Researcher: The target is the regulatory protein RecX from a Gammaproteobacteria bacterium: MKILDEPKAIRLKIMDFLSRREHSSKEIFQKMSQRVESKELLEDSINELVEDGLLSDERFAESYFQSRKNRGFGPLRIKNELIQRGVKESIFNSIQADTEWSFYALEVLEKKTNGKKPEEMKEILKLKKFLNYRGFEFEDIDKAFSMLNKENL

The starting minibinder is: SEKEELRKEVKEILKKEDITMDDAEDFLHAVRKGVVTKEELEEFIKNLAKRIEKAKSEGDGPLARGLGRYLGLLLRQLEKM

Predicted starting complex, target first:
């Protein structure tokens, strides 16, 4: 493992990570902490890259949010994952503010059931637990089931 | 002097067709030290844009994205001049 001890080398390694995808500042610190001689130099480099706009928690959060939402995860799970990655809750709240989560819960439900409407209570409860595990709130889960059932009416 | 060495580096980077992120970082450093003219910055921005398009046509996504970030930052530097 090559240990970096110059600001230019540290910045270029961070830029190599960023060229592959957006990262949070916390992710960069974690990836770089064992690669640098001085954590102080690393923090200075991160601050400079943030000031430059080359490193952005906001862009990371937007990219991560869209990727996870498209993979069928709900707001409670995505929020927790973003917070664990050092993204402020206020950033998540802003990003998701206009999202209709019941629609995305319905998409996941339809895929899980192949569009077939469950009639047994045991199956319904299992599906609600699955959607809750995916991070959907119960209000949105209930709405999704209501929408699925209305398709027969 | 330090500024003389940066001036030499700027001239060498301006000649390059195969611009790397190392080159873009060095050029940005020179811009911040005040040794790059507006005309030179405009020239490098044009060269960088061409290299980005070449990287895209070659399928080198990471290079295109990395150079693109430097391009955005350098455009903001140009606006300040």
């Amino acid at each position: 493992m090559k240990i970096l001890d110059e600001p230019k080398a540290i910045r270029l390694k961070i830029m190599d990570f960023l060229s592959r995808r957006e990262h949070s500042s916390k992710e960069i610190f974690q990836k770089m902490s064992q690669r640098v001689e001085s954590k102080e130099l690393l923090e200075d480099s991160i601050n400079e890259l943030v000031e430059d706009g080359l490193l952005s928690d906001e862009r990371f959060a937007e990219s991560y949010f869209q990727s996870r939402k498209n993979r069928g995860f709900g707001p409670l799970r995505i929020k927790n994952e973003l917070i664990q990655r050092g993204v402020k809750e206020s950033i998540f709240n802003s990003i998701q503010a206009d999202t209709e989560w019941s629609f995305y819960a319905l998409e996941v439900l339809e895929k899980k059931t192949n569009g077939k409407k469950p009639e047994e209570m045991k199956e319904i409860l299992k599906l609600k637990k699955f959607l809750n595990y995916r991070g959907f709130e119960f209000e949105d889960i209930d709405k999704a089931f209501s929408m699925l059932n209305k398709e027969n009416l | 002097s330090e500024k003389e060495e940066l001036r030499k580096e700027v001239k060498e980077i301006l000649k390059k067709e195969d611009i790397t992120m190392d080159d873009a970082e060095d050029f940005l450093h020179a811009v911040r030290k005040g040794v790059v003219t507006k005309e030179e910055l405009e020239e490098f921005i044009k060269n960088l844009a061409k290299r980005i398009e070449k990287a895209k046509s070659e399928g080198d996504g990471p290079l295109a994205r990395g150079l693109g970030r430097y391009l955005g930052l350098l455009l903001r530097q140009l606006e300040k001049m």

Modeller: The structures and binding effects here, however plausible, are computed rather than measured.

Researcher: What happens on mutating the binder's proline 62 to lysine, in helix 4?

Modeller: Predicted binding is weaker, so the starting design remains the baseline. Pro62 rests against the target's Ser19, while the lysine variant cannot be placed reliably. A compact ring may suit that spot better than a long, charged chain.

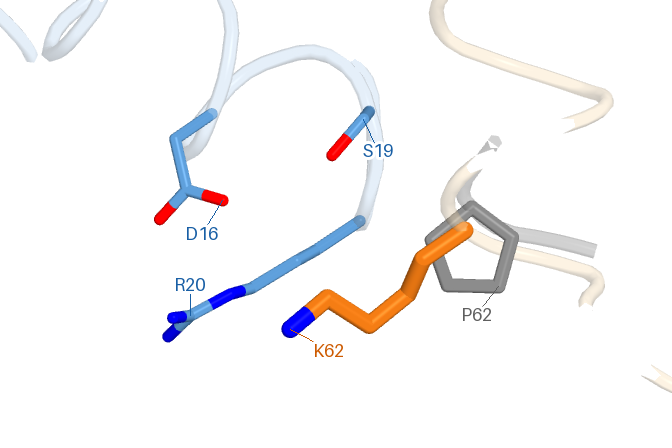
Proline 62 to lysine, with the old side chain gray, the new one orange, and target Asp16, Ser19 and Arg20 blue. In every panel, a dashed line is a polar contact in that particular model; the text counts only contacts that most of the models share.

Researcher: And methionine 21 to arginine, in the binder's helix 2?

Modeller: That is computed to be very unfavorable. Met21 also lies against target Ser19. The variant's binding geometry is uncertain, but a positive charge may be unwelcome along a target stretch already rich in lysine and arginine.

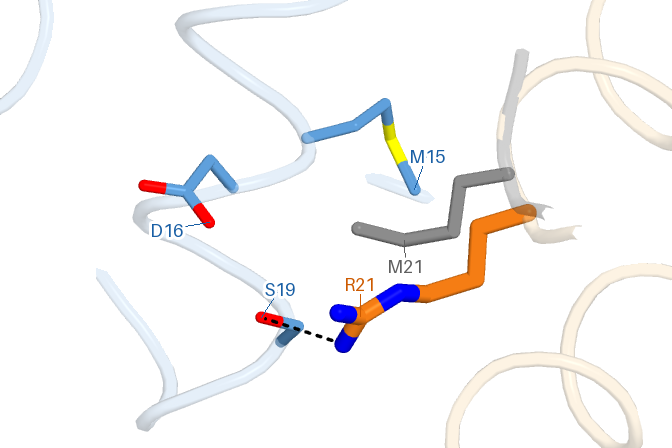
Methionine 21 to arginine, beside target Met15, Asp16 and Ser19.

Researcher: What about methionine 21 to leucine?

Modeller: This variant is a poorer predicted binder than the baseline. No dependable structure shows whether leucine reaches target Ser19. Since both side chains are hydrophobic, methionine's flexible, unbranched shape probably matters too.

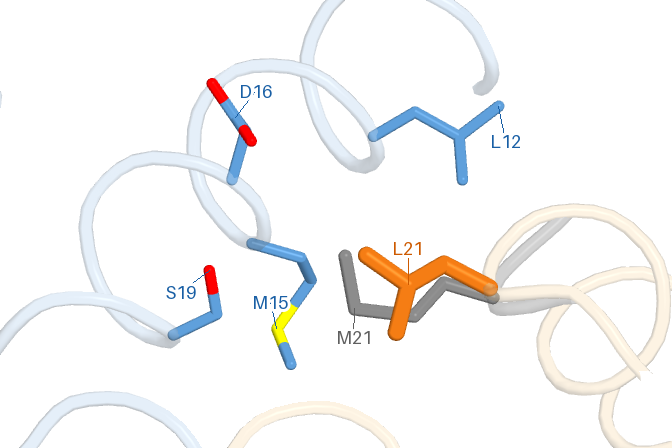
Methionine 21 to leucine, near target Leu12, Met15, Asp16 and Ser19.

Researcher: How does glutamate 25 to threonine fare, a turn along helix 2?

Modeller: It is predicted to diminish binding greatly. Glu25 forms a salt bridge with target Arg11 and touches target Leu12. Threonine's placement is unresolved, but a short, neutral side chain could not reproduce that charge pair.

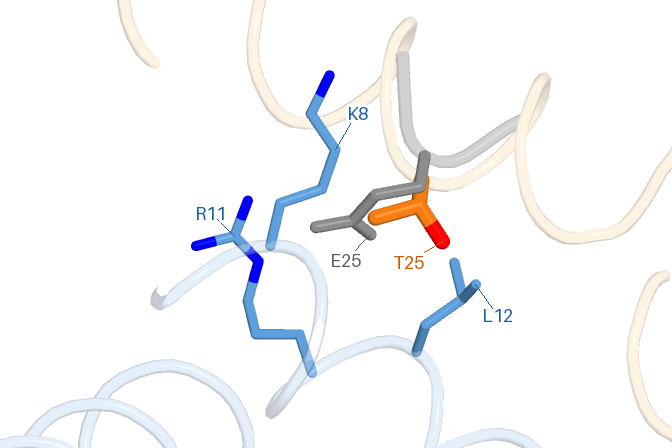
Glutamate 25 to threonine, with target Lys8, Arg11 and Leu12.

Researcher: In helix 4, what does tyrosine 70 to isoleucine do?

Modeller: The variant is expected to be a much weaker binder. Tyr70 sits against target Met15, and no trustworthy arrangement emerges with isoleucine. A broad aromatic ring plausibly covers methionine better than a small, branched group.

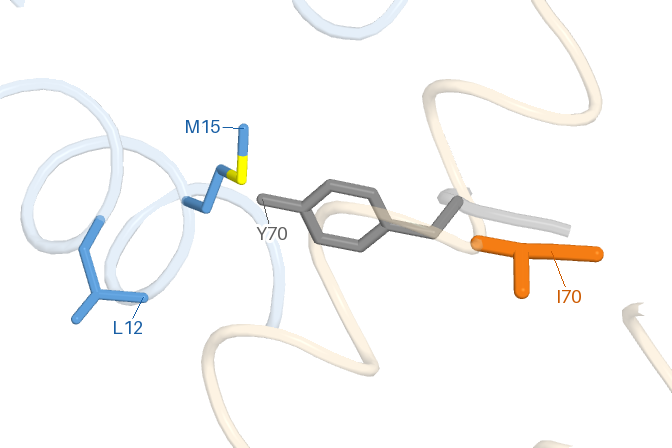
Tyrosine 70 to isoleucine, beside target Leu12 and Met15.

Researcher: And aspartate 26 to glutamate, in helix 2?

Modeller: Predicted binding is far weaker. Asp26 makes a salt bridge with target Lys8, and the variant's contacts are uncertain. Glutamate keeps the charge and adds one methylene group, which suggests that the exact reach of this acid matters.

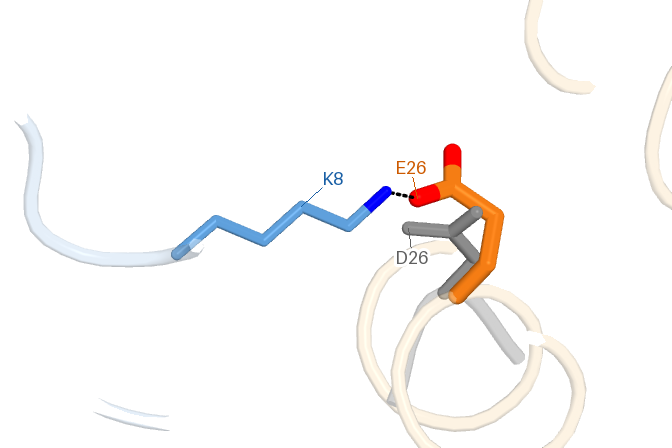
Aspartate 26 to glutamate, next to target Lys8.

Researcher: What about methionine 21 to arginine together with aspartate 26 to asparagine?

Modeller: The pair is computed to be highly unfavorable, and the complex is poorly defined. Asparagine removes a charge that pairs with target Lys8, while arginine replaces the methionine touching target Ser19. The arginine is very costly alone, so asparagine's share is unclear.

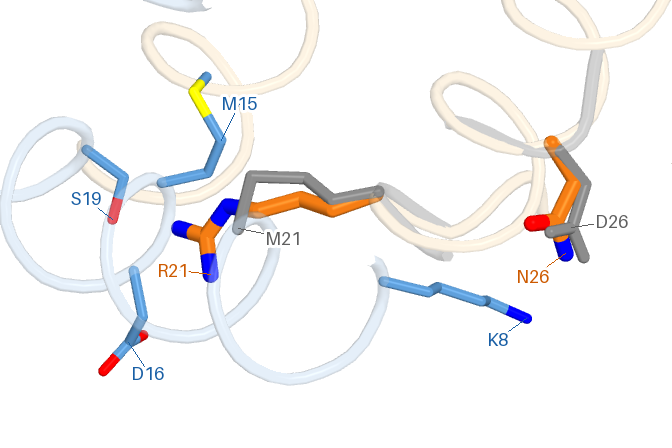
Methionine 21 to arginine and aspartate 26 to asparagine, laid onto the earlier design's pose, with target Lys8, Met15, Asp16 and Ser19.

Researcher: How does aspartate 22 to glutamate fare, in the binder's helix 2?

Modeller: It is predicted to boost binding, and this variant becomes the baseline. Asp22 forms a salt bridge with target Lys8 and touches target Leu12. Glutamate keeps both interactions and also packs against Lys8, so its extra length seems to give a snugger fit.

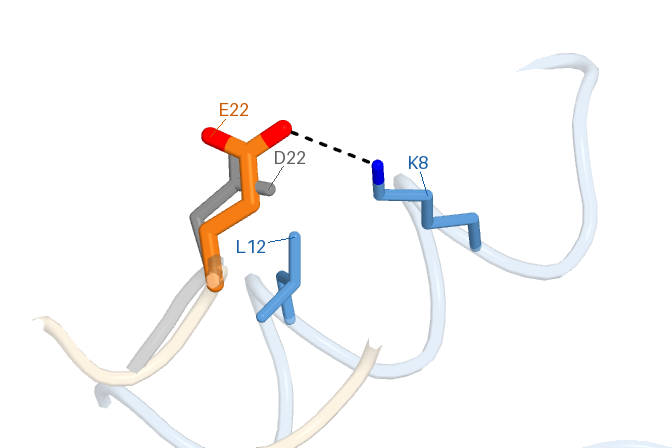
Aspartate 22 to glutamate, beside target Lys8 and Leu12.

Researcher: What comes of aspartate 18 to asparagine, in a binder loop, with glutamate 25 to alanine?

Modeller: That makes a much poorer predicted binder, with no reliable bound structure. Asp18 has no lasting contact with the target, whereas Glu25 lies along target Arg11 and Leu12 and pairs with the arginine's charge. Losing Glu25 is the likelier cause, as the threonine variant suggests, though these mutations are not separated.

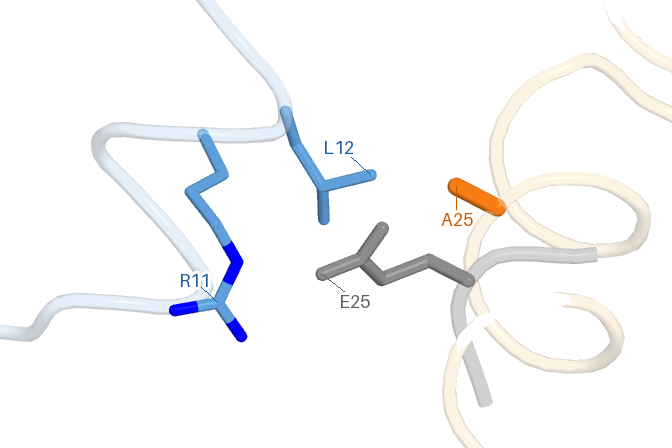
Glutamate 25 to alanine, near target Arg11 and Leu12.

Researcher: And the binder's glutamate 22 to glutamine?

Modeller: Predicted binding is much weaker. Glutamine still touches target Leu12 but loses both the salt bridge and the packing with target Lys8. The two side chains are nearly the same size, which points to the negative charge as the important feature.

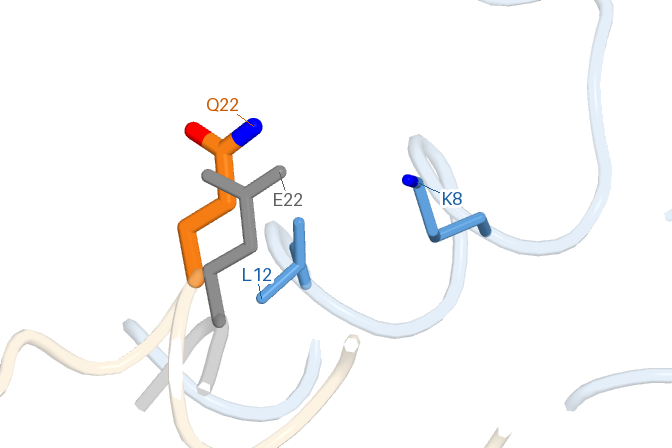
Glutamate 22 to glutamine, with target Lys8 and Leu12.

Researcher: What about glutamate 22 to phenylalanine?

Modeller: This mutation is computed to be strongly unfavorable. Where the ring would sit is unclear. It cannot form a salt bridge with target Lys8, and any hydrophobic contact with target Leu12 apparently fails to compensate.

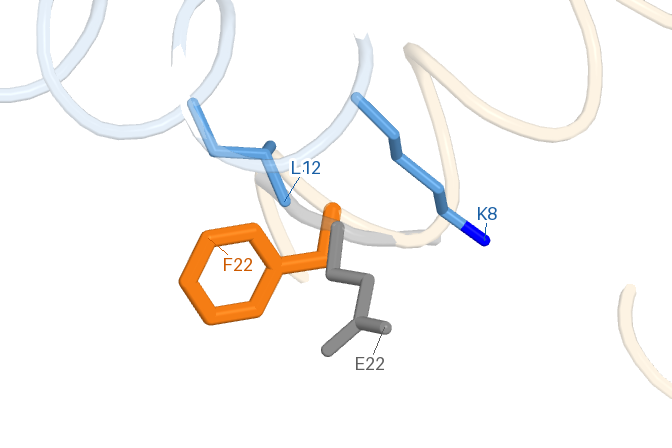
Glutamate 22 to phenylalanine, next to target Lys8 and Leu12.

Researcher: In helix 4, how do tyrosine 70 to aspartate and leucine 73 to phenylalanine fare together?

Modeller: They are predicted to diminish binding sharply. In the baseline, Tyr70 meets target Met15, and Leu73 meets target Asp52 and Leu54. The new contacts cannot be assigned. An acid beside methionine, crowding by the larger ring, or both could be responsible.

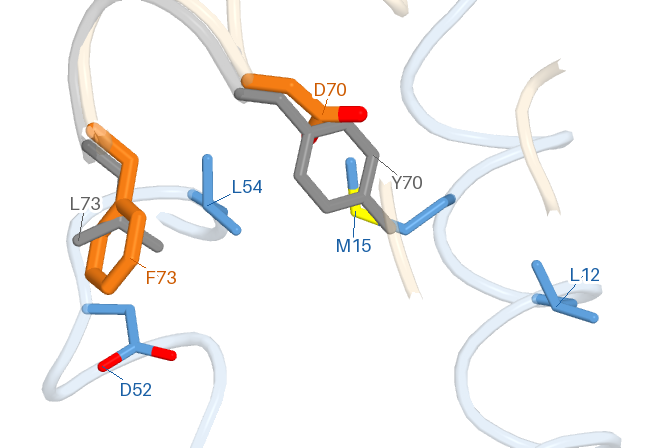
Leucine 73 to phenylalanine and tyrosine 70 to aspartate, among target Leu12, Met15, Asp52 and Leu54.

Researcher: What of glutamate 22 to methionine, with arginine 69 to glutamine in helix 4?

Modeller: The variant is expected to be a far weaker binder, and its docking is uncertain. It removes the charges behind the salt bridges from binder Glu22 to target Lys8 and from binder Arg69 to the target's own Glu22. The other neutral replacements at binder position 22 suggest that the first loss could suffice.

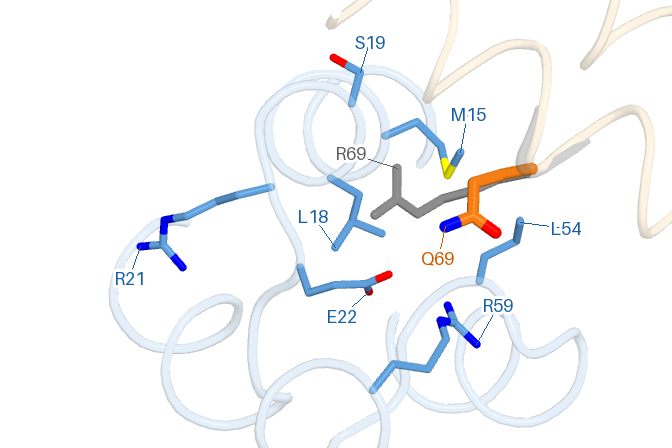
Arginine 69 to glutamine, near target Met15, Leu18, Glu22 and Arg59.

Researcher: And arginine 69 to leucine?

Modeller: Predicted binding is far stronger, and Leu69 joins the baseline. Arg69 touches target Met15 and Leu18, hydrogen bonds to the Leu18 backbone and pairs with target Glu22, but it also sits near the positive target Arg59. Leucine keeps just the packing on Met15 and Leu18.

Meanwhile, binder Arg65 gives up its hydrogen bond to the target's Ser19 backbone, takes over the bonds to Leu18 and Glu22, and contacts target Arg21. Leucine probably suits the hydrophobic patch and relieves repulsion, while its neighbor supplies the polar interactions.

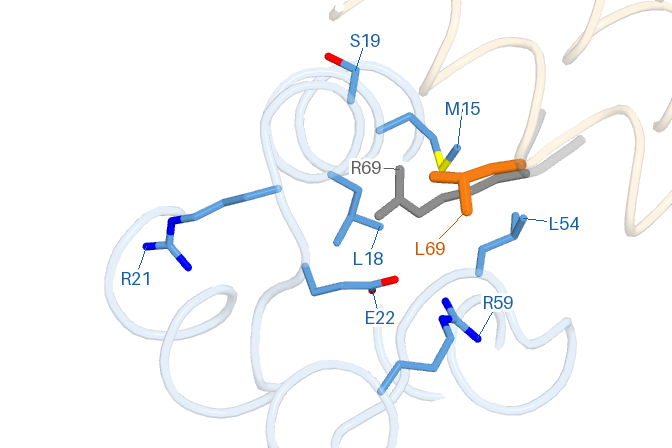
Arginine 69 to leucine, among target Met15, Leu18, Ser19, Arg21, Glu22 and Arg59.

Researcher: What happens with methionine 21 to serine plus arginine 65 to glutamate?

Modeller: Together they are computed to be very unfavorable. In this baseline, binder Met21 rests on target Met15, while Arg65, in helix 4, bonds to target Leu18 and Glu22 and touches Ser19 and Arg21. The variant has no well-defined placement. Serine may sacrifice hydrophobic packing and glutamate may repel target Glu22, but neither effect is isolated.

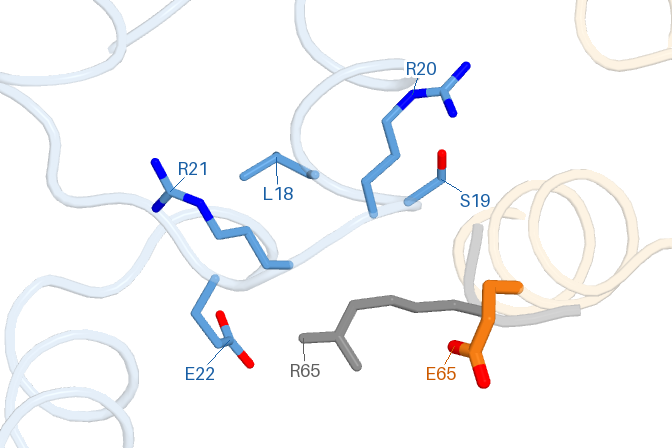
Arginine 65 to glutamate, with target Leu18, Ser19, Arg20, Arg21 and Glu22.

Researcher: What about leucine 73 to serine with glutamate 79 to lysine, both in helix 4?

Modeller: This is a better predicted binder, and both mutations are carried forward. Leu73 leans on target Asp52 and Leu54, while serine keeps the Leu54 contact and hydrogen bonds to the Asp52 backbone. Binder Leu28 now reaches Asp52, and binder Tyr70 reaches Leu54, so the smaller residue may let the helices settle closer. Position 79 has no persistent target contact either way, but its charge reversal could still contribute.

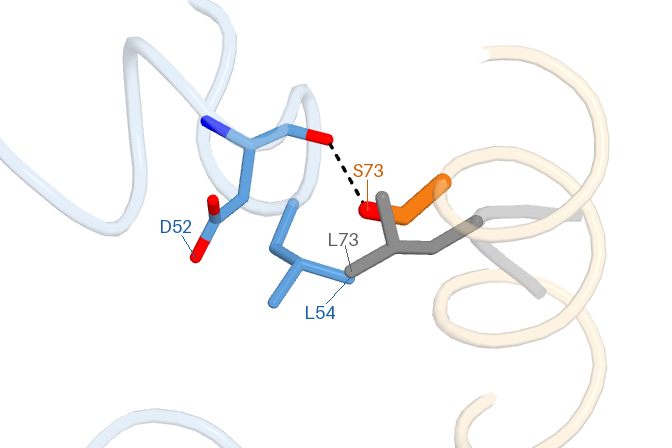
Leucine 73 to serine, beside target Asp52 and Leu54.

Researcher: How do the binder's glutamate 22 to lysine and leucine 69 to glutamate fare?

Modeller: They are predicted to diminish binding severely. With no credible structure for the variant, the explanation rests on chemistry. Lysine would face a like charge in target Lys8, glutamate's former partner, and the new acid would replace leucine against the hydrophobic target Met15 and Leu18. Either could be costly.

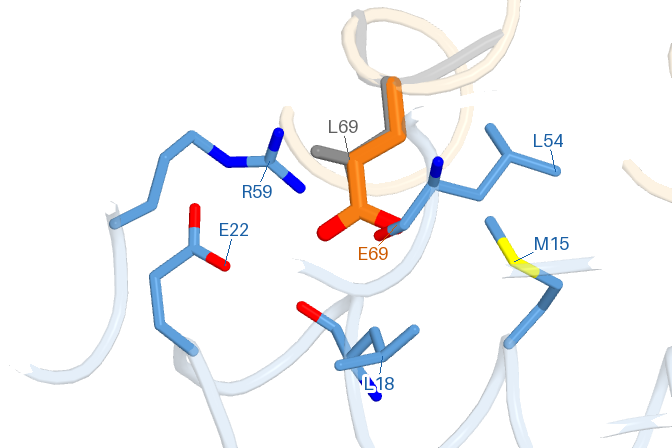
Leucine 69 to glutamate, laid onto the earlier design's pose, near target Met15, Leu18, Glu22, Leu54 and Arg59.

Researcher: And leucine 28 to tyrosine, in helix 2, with tyrosine 70 to isoleucine?

Modeller: Predicted binding is weaker. Tyr28 keeps leucine's contact with target Asp52 and adds a hydrogen bond to it, and binder Arg32 gains packing and a salt bridge with target Glu48. However, Ile70 holds target Met15 without reaching Leu54, and binder Glu25, Arg65 and Ser73 stop packing against target Arg11, Arg20 and Leu54, respectively. The lost packing seems to outweigh the new polar bonds, though neither mutation can take sole blame.

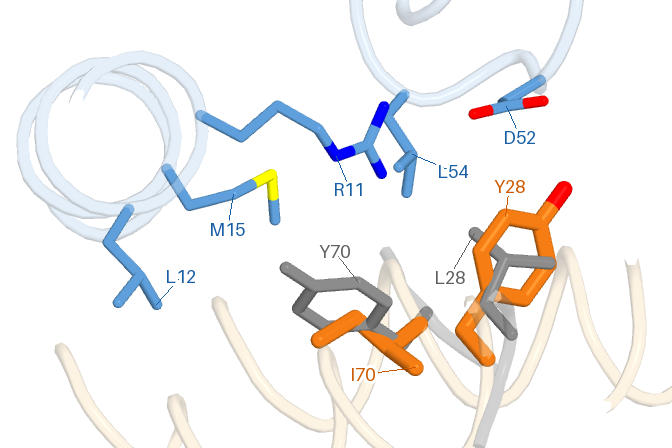
Leucine 28 to tyrosine and tyrosine 70 to isoleucine, with target Arg11, Leu12, Met15, Asp52 and Leu54.

Researcher: What does arginine 65 to glutamate do by itself?

Modeller: Predicted binding is essentially unchanged, and the baseline keeps arginine. Here Arg65 lies against target Ser19, Arg20 and Arg21, without its earlier salt bridge, and glutamate retains only the Ser19 contact. The contacts do not explain why that costs so little. The result hints that serine at binder position 21 drives the loss in the earlier pair, although the baselines differ.

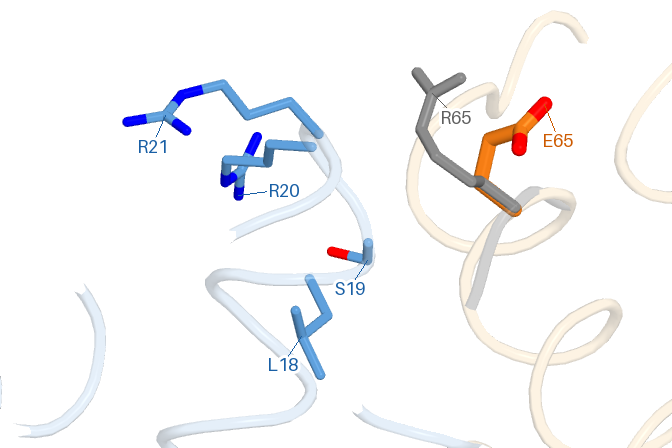
Arginine 65 to glutamate, beside target Leu18, Ser19, Arg20 and Arg21.

Researcher: Which design comes out best overall?

Modeller: The one combining aspartate 22 to glutamate, arginine 69 to leucine, leucine 73 to serine and glutamate 79 to lysine. It is expected to be a much stronger binder than the start, and its interface is modelled with confidence.

Its sequence is: SEKEELRKEVKEILKKEDITMEDAEDFLHAVRKGVVTKEELEEFIKNLAKRIEKAKSEGDGPLARGLGLYLGSLLRQLKKM

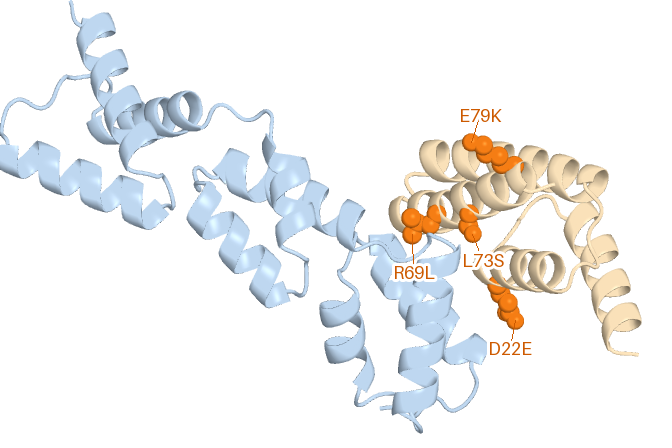
The whole final complex, with the target pale blue, the binder pale orange, and side chains that differ from the start as orange spheres.

Researcher: So what does this target want from a binder?

Modeller: On the binder's helix 2, the predictions favor acids of particular lengths: Glu22 and Asp26 facing target Lys8, and Glu25 facing target Arg11. Beside them, they favor hydrophobic cover for target Met15, Leu18 and Leu54, supplied by the binder's flexible Met21, aliphatic Leu69 and aromatic Tyr70.

A small hydrogen-bonding serine fits at binder position 73, at least alongside Lys79. It joins binder Leu28, Arg32 and Arg76 around target Asp52, although the roles of those arginines rest on modelled contacts alone. Proline is preferred to lysine at binder position 62, while position 65 tolerates either charge in the final design.

The predictions argue against neutralizing or reversing the helix 2 acids, lengthening Asp26, replacing Met21 or the Tyr70 ring, and putting a charge at position 69, where the target offers a hydrophobic patch flanked by charges of both signs.